# Designing a nanobody against bacteriophage lambda head decoration protein D

This site on bacteriophage lambda head decoration protein D posed a mixed chemical problem: its strands and loops presented aliphatic, aromatic and polar groups together. A binder had to cover nonpolar surface while leaving the polar groups paired or open to water.

Target sequence: MPDKYIRLAASGGLAETEAIASSAGSGDAGKIVATDGSGKLAANLMPTGIGADTAQIIASEALAAGDLVNVWSSSGQFRVRKADGSTAGKEAHCFVLTAVAANATATCYYEGSNTAVTGLSPGVAYLSPTTAGGSTATAPTAAGQLVQVVGLAVSATCLNFNYGTPVLRS

Starting nanobody: QVQLVESGGGLVQAGGSLRLSCVVSGSVDYRSVLGWYRQAPGKQRELVAAIFREHIKIYVDSVKGRFTISKDNAKKTVYLQMNSLKPEDTADYFCNLRKFLNTGDQVWGQGTQVTVSS

The predicted pose of the binder on its target:
Amino acid sequence: MPDKYIRLAASGGLAETEAIASSAGSGDAGKIVATDGSGKLAANLMPTGIGADTAQIIASEALAAGDLVNVWSSSGQFRVRKADGSTAGKEAHCFVLTAVAANATATCYYEGSNTAVTGLSPGVAYLSPTTAGGSTATAPTAAGQLVQVVGLAVSATCLNFNYGTPVLRS
Amino acid sequence: QVQLVESGGGLVQAGGSLRLSCVVSGSVDYRSVLGWYRQAPGKQRELVAAIFREHIKIYVDSVKGRFTISKDNAKKTVYLQMNSLKPEDTADYFCNLRKFLNTGDQVWGQGTQVTVSS
């Protein structure tokens, strides 16, 4: 429960008012903010462009933590699925940090540190053509596969994700 | 606030090409989704193409390989290059801006008519 403060109420008297720990939009204009339950400022209190570069997208299939994911249109609605270097059109656009059930909303990160991965070889990472949602240290070589740099593996457990232009292998 | 103005529509024979332009005025968040929709008489408005995050381009199946969405940030303009046009592409084409992919407030342009004759 956030701390309270004293303010001048619309009635002209003094009132005790709870500080807000998150924003519900313009209705919270002019209010005093508090840290959230983790002792941090909530992301929705920040101006556009400050904070992690994310989108909330419904998953069209189950996603595992750390999966690289592809944004696509299903029946006129934007959805997210596992990226897959074996299939043209399934290039990686973003990644998820937690598992997401099919038809649940995923928090998709367009860039940044993907720390929900294991077994990486440090160096340039490519979208995997053999493991949906995964990356690989070796550029794909077979015709019909996507060659897409997806960032830099800085350790076995951290992929610094950044979109690379996919190129279809001939 | 934000305004969208389309241009480039017209009459074209089947197999022809048109390029639609949408000039965006006002302040636009880089997270915004810009898109083209179309509406034939008596039909619902349908998505044609969307672009967001500079490099993510989404197309409906009926236009894949024929239409290309792009943008020019310096001119604040979104384009729809339409090639290999078919009579079924005949519709009013509308530019759209929204903050979120499937929800949130939307801004629409006035539309530009495309007529593809056989």

All structures and outcomes were computed, and none was confirmed by experiment. Residues are numbered sequentially along each chain, without an antibody numbering scheme. Each round mutated the best design so far, called the parent.

## Round 1: R31Y/I56T/L101F

Benchmarked against the parent, R31Y/I56T/L101F ranked lower for predicted binding. Tyr31 in CDR1 hydrogen-bonded to target Asp53, and Thr56 in CDR2 traded packing against target Tyr110 for a hydrogen bond to target Tyr163. In CDR3, Phe101 left target Ile57 and reached target Val71 and Tyr110. The binder shifted, moving its Arg53 salt bridge from target Asp53 to Glu111, and this rearrangement may have outweighed the new bonds.

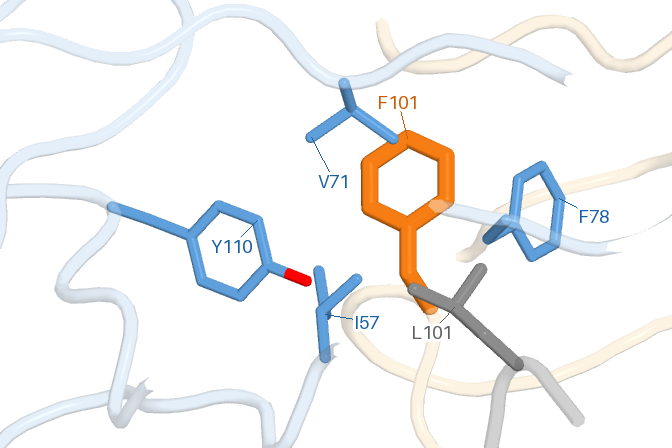
L101F is shown with target Ile57, Val71, Phe78 and Tyr110 (old side chain gray, new orange, target blue). The close-ups each come from a single predicted structure, whose polar contacts are dashed; some don't hold up in repeat predictions, and the text doesn't count them.

## Round 2: R31N/R53M/L101Y

As far as binding the target went, R31N/R53M/L101Y was predicted to be highly detrimental. No reliable pose emerged. Neutral methionine in CDR2 could not have kept the Arg53 salt bridge to target Asp53, and Tyr101 may have pushed a hydroxyl into nonpolar surroundings.

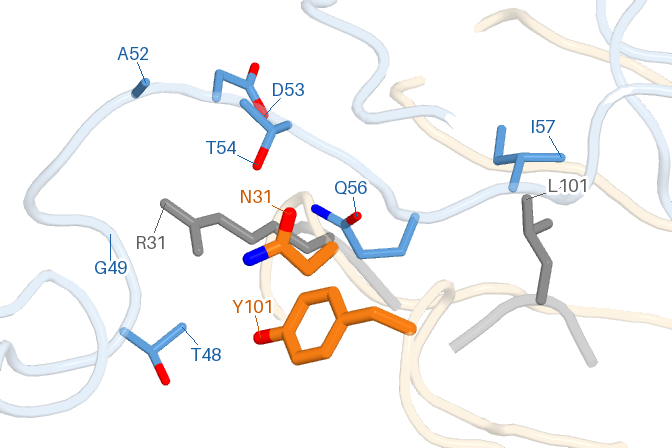
L101Y and R31N are overlaid on the parent's pose near target Thr48, Asp53 and Ile57.

## Round 3: D29N/Y30D/I58R

Carrying D29N/Y30D/I58R, the binder formed a far weaker predicted interaction than the parent did, and its placement was uncertain. The two CDR1 residues had only grazed the target, whereas Ile58 in CDR2 had nestled against target Val71, Trp72, Ser73 and Phe78. A charge there was plausibly costly.

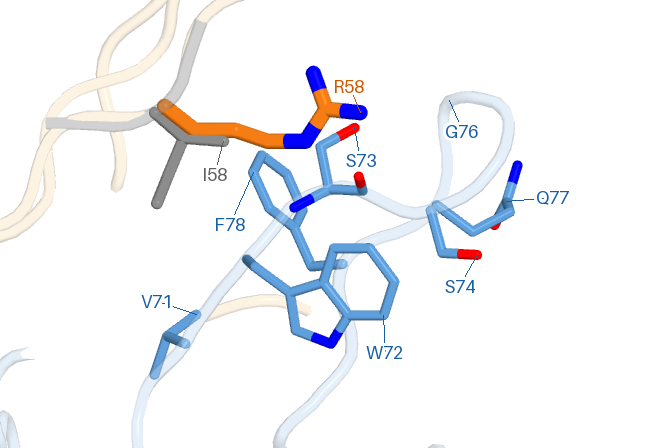
I58R is overlaid on the parent's pose near target Val71, Trp72, Ser73 and Phe78.

## Round 4: I56L/I58F/N102Y

Compared with the parent, I56L/I58F/N102Y ranked far lower for predicted binding. The complex could not be modelled with confidence. Both CDR2 mutations preserved hydrophobicity but changed shape, while Tyr102 added bulk where the CDR3 asparagine had hydrogen-bonded to the backbone of target Phe78. Any of them could have spoiled the fit.

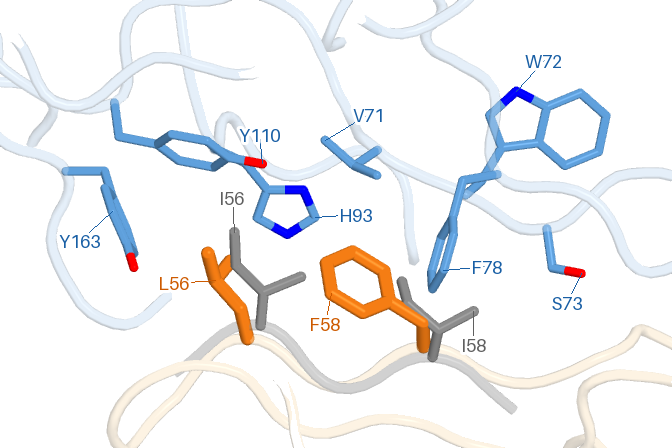
I58F and I56L are shown with target Val71, Phe78, His93 and Tyr110.

## Round 5: L34W/H55Y/L101F

For binding the target, L34W/H55Y/L101F was predicted to be beneficial. Phe101 kept leucine's contacts with target Ile57 and Phe78 and added target Ala55 and Val71, suggesting that the ring filled this nonpolar patch better. Tyr55 in CDR2 lay against target Tyr163, as histidine had, and Trp34 in CDR1 made no lasting target contact. In the shifted pose, binder Arg31 formed a salt bridge with target Asp53.

L101F had also appeared in the unsuccessful round 1, so it did not guarantee a gain. This variant became the parent.

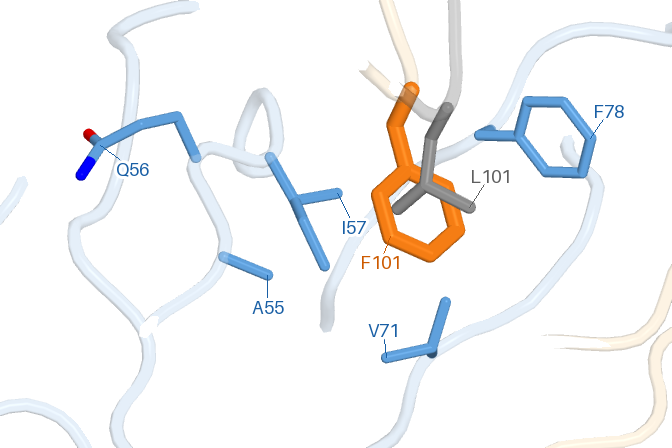
L101F is shown with target Ala55, Ile57, Val71 and Phe78.

## Round 6: D29I/F101W/N102D

With D29I/F101W/N102D, the modelled interaction was much weaker than the parent's. Ile29 lost aspartate's hydrogen bond to target Thr48. The binder moved, Trp101 lost target Phe78, and Asp102 bonded to the target backbone at Gln56 instead of Ile58 and Phe78. Tryptophan may have been too large, and aspartate lacked asparagine's side-chain hydrogen-bond donor.

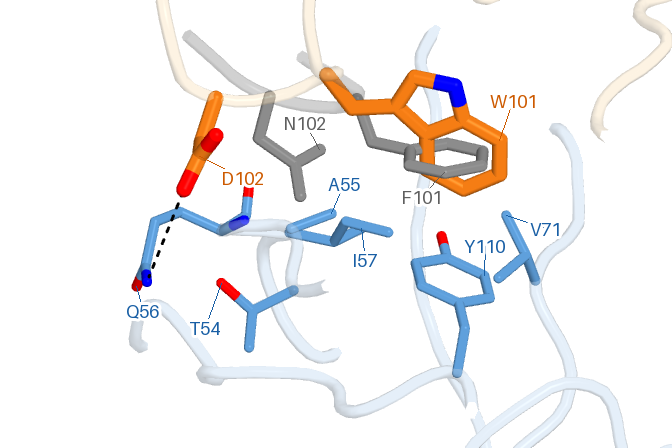
F101W and N102D are shown near target Gln56, Ile57 and Val71, with the parent overlaid on the new pose.

## Round 7: V28I/Y55R/F101V

Set against the parent, V28I/Y55R/F101V ranked lower for predicted binding. Ile28 in CDR1 stayed off the interface, while Arg55 remained against target Tyr163 and hydrogen-bonded to its backbone. The smaller Val101 no longer reached target Ala55 or Val71, and CDR1 lost contacts with target Thr48 as the pose shifted. Those losses probably exceeded the gains.

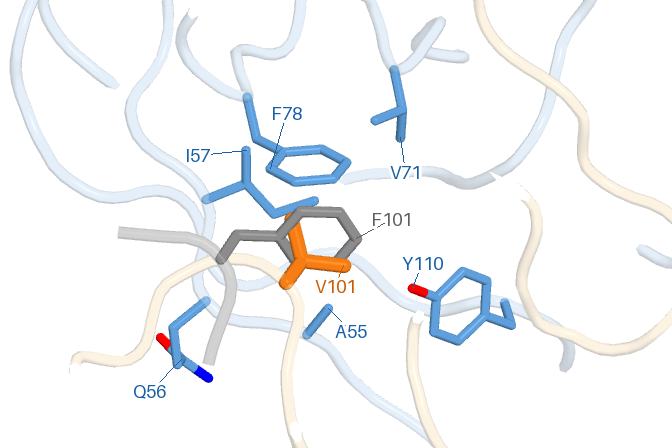
F101V is shown with target Ala55, Ile57, Val71 and Phe78.

## Round 8: D29E/I58F/F101Q

In terms of predicted binding, D29E/I58F/F101Q was strongly detrimental. Phe58 touched the same target residues as isoleucine had, but Glu29 lost the hydrogen bond to target Thr48, and polar Gln101 retained only target Ile57. Poorer coverage of the nonpolar patch was a likely contributor.

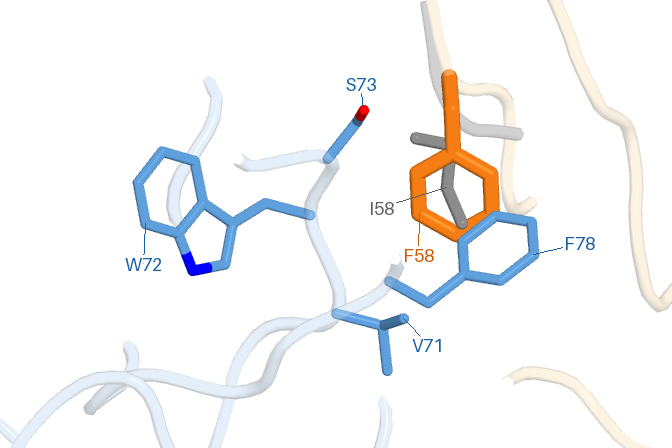
I58F is shown with target Val71, Trp72, Ser73 and Phe78.

## Round 9: R31K/V33L/R53A

Carrying R31K/V33L/R53A, the binder formed a stronger predicted interaction than the parent did. The longer Leu33 in CDR1 packed against target Phe78, which valine had only brushed. Ala53 gave up arginine's salt bridge to target Asp53 and hydrogen bond to target Tyr110. However, Lys31 still paired with that aspartate, and binder Tyr55 gained a hydrogen bond to the backbone of target Tyr110. The added contacts may have more than compensated, and all three mutations were carried forward.

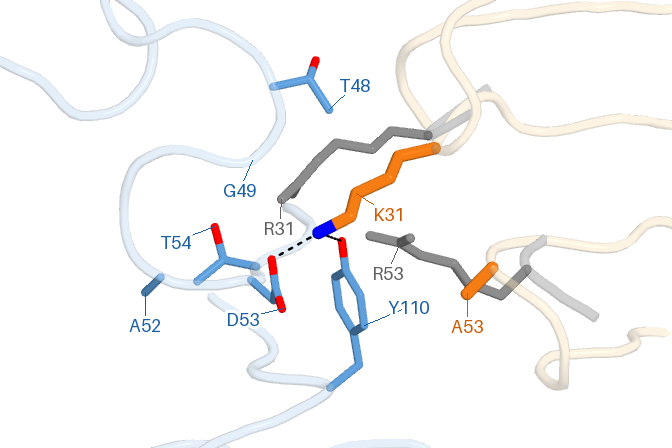
R31K and R53A are shown with target Thr48, Asp53 and Tyr110.

## Round 10: D29E/A50T/K99Q

Benchmarked against the parent, D29E/A50T/K99Q ranked far lower for predicted binding and gave no dependable pose. Ala50 in CDR2 had sat against target Phe78, where branched threonine may not have fitted. Contacts with target Thr48, previously made by binder Asp29 and by Lys99 in CDR3, could also have suffered.

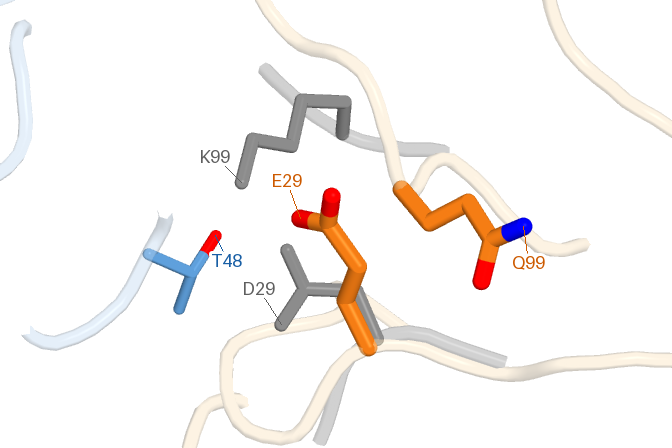
D29E and K99Q are overlaid on the parent's pose near target Thr48.

## Round 11: K31Q/A50L/K99Q

As far as predicted binding went, K31Q/A50L/K99Q was severely detrimental. The binding geometry was unresolved, leaving the cause open. Gln31 removed the charge that had paired with target Asp53, Leu50 may have crowded target Phe78, and Gln99 replaced a hydrogen-bond partner of target Thr48.

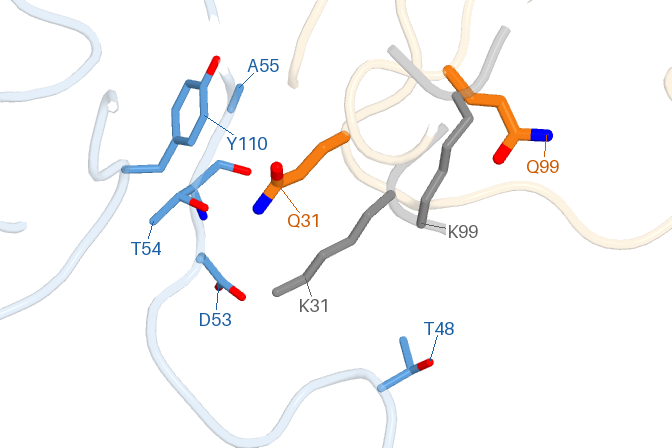
K31Q and K99Q are shown with target Thr48 and Asp53.

## Round 12: F52M/Y55S/I58F

With F52M/Y55S/I58F, the computed interaction was far weaker than the parent's, and no trustworthy pose was found. CDR2 lost the Phe52 ring from beside target Ala55 and Tyr110, and the Tyr55 ring from beside target Tyr163. Reduced packing there, or the bulk of Phe58, could have been responsible.

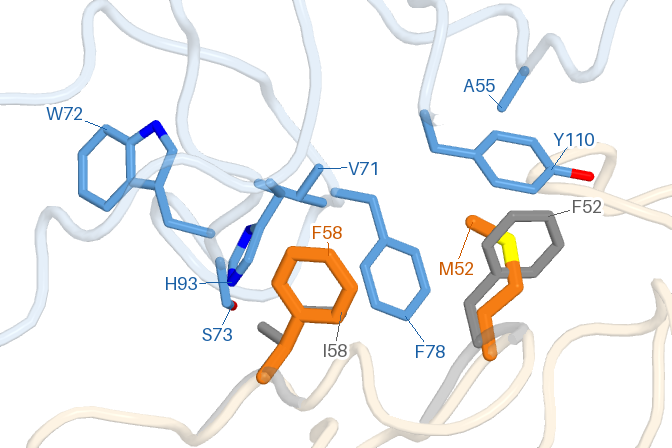
I58F and F52M are overlaid on the parent's pose near target Ala55, Val71, Phe78 and Tyr110.

## Round 13: L33A/Y55W/I56T

Relative to the parent, L33A/Y55W/I56T ranked much lower for predicted binding. Ala33 fell short of target Phe78, and Thr56 lost target Val71. In an altered pose, Trp55 spread along target Tyr163 to Pro166, but that broader contact apparently could not replace the lost packing on the strands.

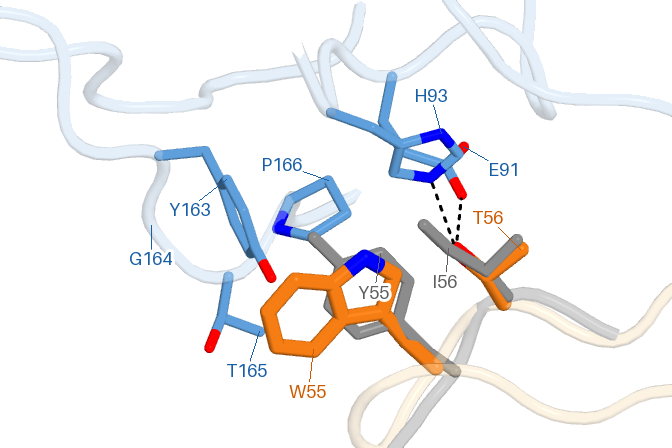
Y55W and I56T are shown near target His93, Tyr163 and Pro166, with the parent overlaid on the new pose.

## Round 14: D29M/I58L/N102S

For binding the target, D29M/I58L/N102S was predicted to be very harmful. Met29 lost target Thr48, and the shorter Ser102 made none of asparagine's bonds to the target backbone. As the binder shifted, Leu58 kept target Phe78 but left target Val71, Trp72 and Ser73 for Gly76 and Gln77, hinting that side-chain branching mattered.

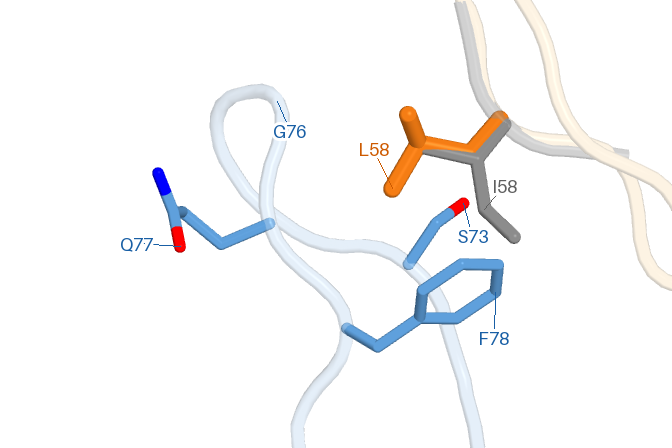
I58L is shown near target Ser73, Gly76, Gln77 and Phe78, with the parent overlaid on the new pose.

## Round 15: K31R/F52Q/A53R

Carrying K31R/F52Q/A53R, the binder was predicted to interact more strongly than the parent. Gln52 both packed against and hydrogen-bonded to target Tyr110. Arg53 took back the salt bridge to target Asp53, leaving Arg31 with only glancing contacts. A polar partner may have suited the target tyrosine, although the glutamine was not tested apart from the restored arginines. These mutations were kept.

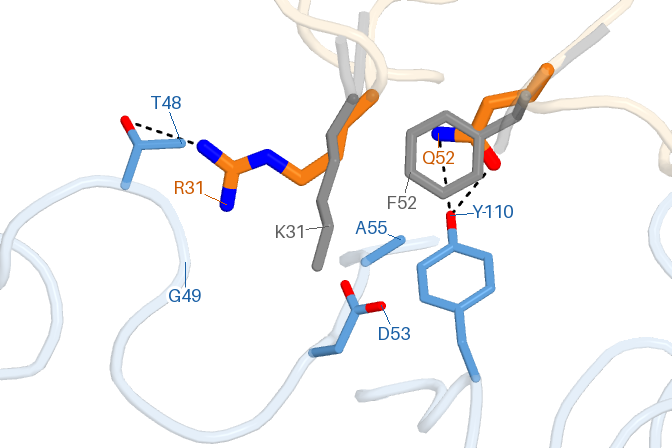
K31R and F52Q are shown with target Thr48, Asp53, Ala55 and Tyr110.

## Round 16: Y55D/I58L/F101I

Benchmarked against the parent, Y55D/I58L/F101I ranked far lower for predicted binding and could not be placed reliably. Asp55 put a charge where a ring had met target Tyr163, while Leu58 and Ile101 reshaped the surface facing target Val71 and Phe78. Packing probably suffered in several places.

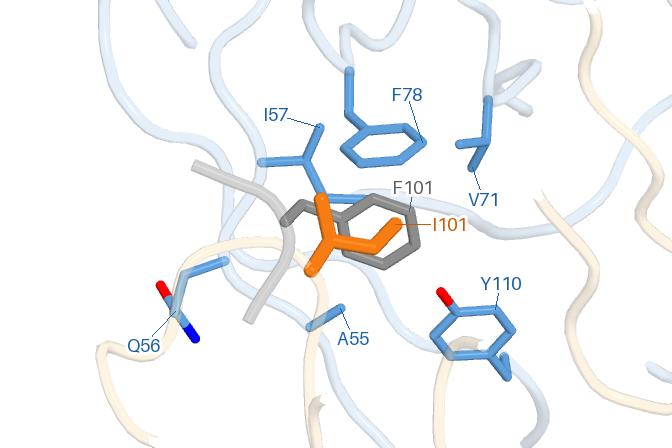
F101I is shown with target Ala55, Ile57, Val71 and Phe78.

## The resulting design

The best design came from round 15 and ranked far above the start for predicted binding. Its net mutations were V33L/L34W/F52Q/H55Y/L101F.

Final sequence: QVQLVESGGGLVQAGGSLRLSCVVSGSVDYRSLWGWYRQAPGKQRELVAAIQREYIKIYVDSVKGRFTISKDNAKKTVYLQMNSLKPEDTADYFCNLRKFFNTGDQVWGQGTQVTVSS

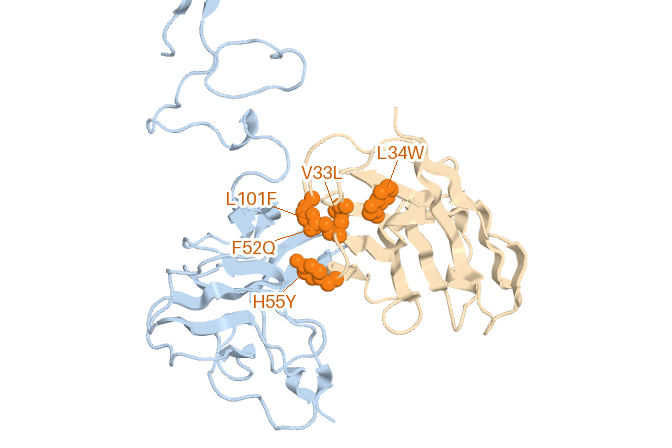
The whole complex is shown with the target pale blue, the binder pale orange and side chains differing from the start as orange spheres.

## What this target wants from a binder

Mutations always came in groups, so preferences at single positions remained inferences. The predictions favored a hydrophobic cluster around target Phe78, built from binder Leu33, framework Leu47, a small Ala50, a β-branched Ile58 and Phe101, whose ring also covered target Ala55, Ile57 and Val71. Nearby, they favored nonpolar Ile56 against target His93 and aromatic Tyr55 against target Tyr163.

The favored polar contacts were the amide of binder Asn102 on the target backbone, a positive side chain at binder position 53 or 31 for target Asp53, and Gln52, accompanied by Arg53, against target Tyr110.

The predictions argued against enlarging binder Ala50, replacing binder Asp29, Ile56, Ile58, Lys99 or Asn102, and exchanging Phe101 for a smaller, polar or bulkier residue, since every variant with such a change ranked below its parent.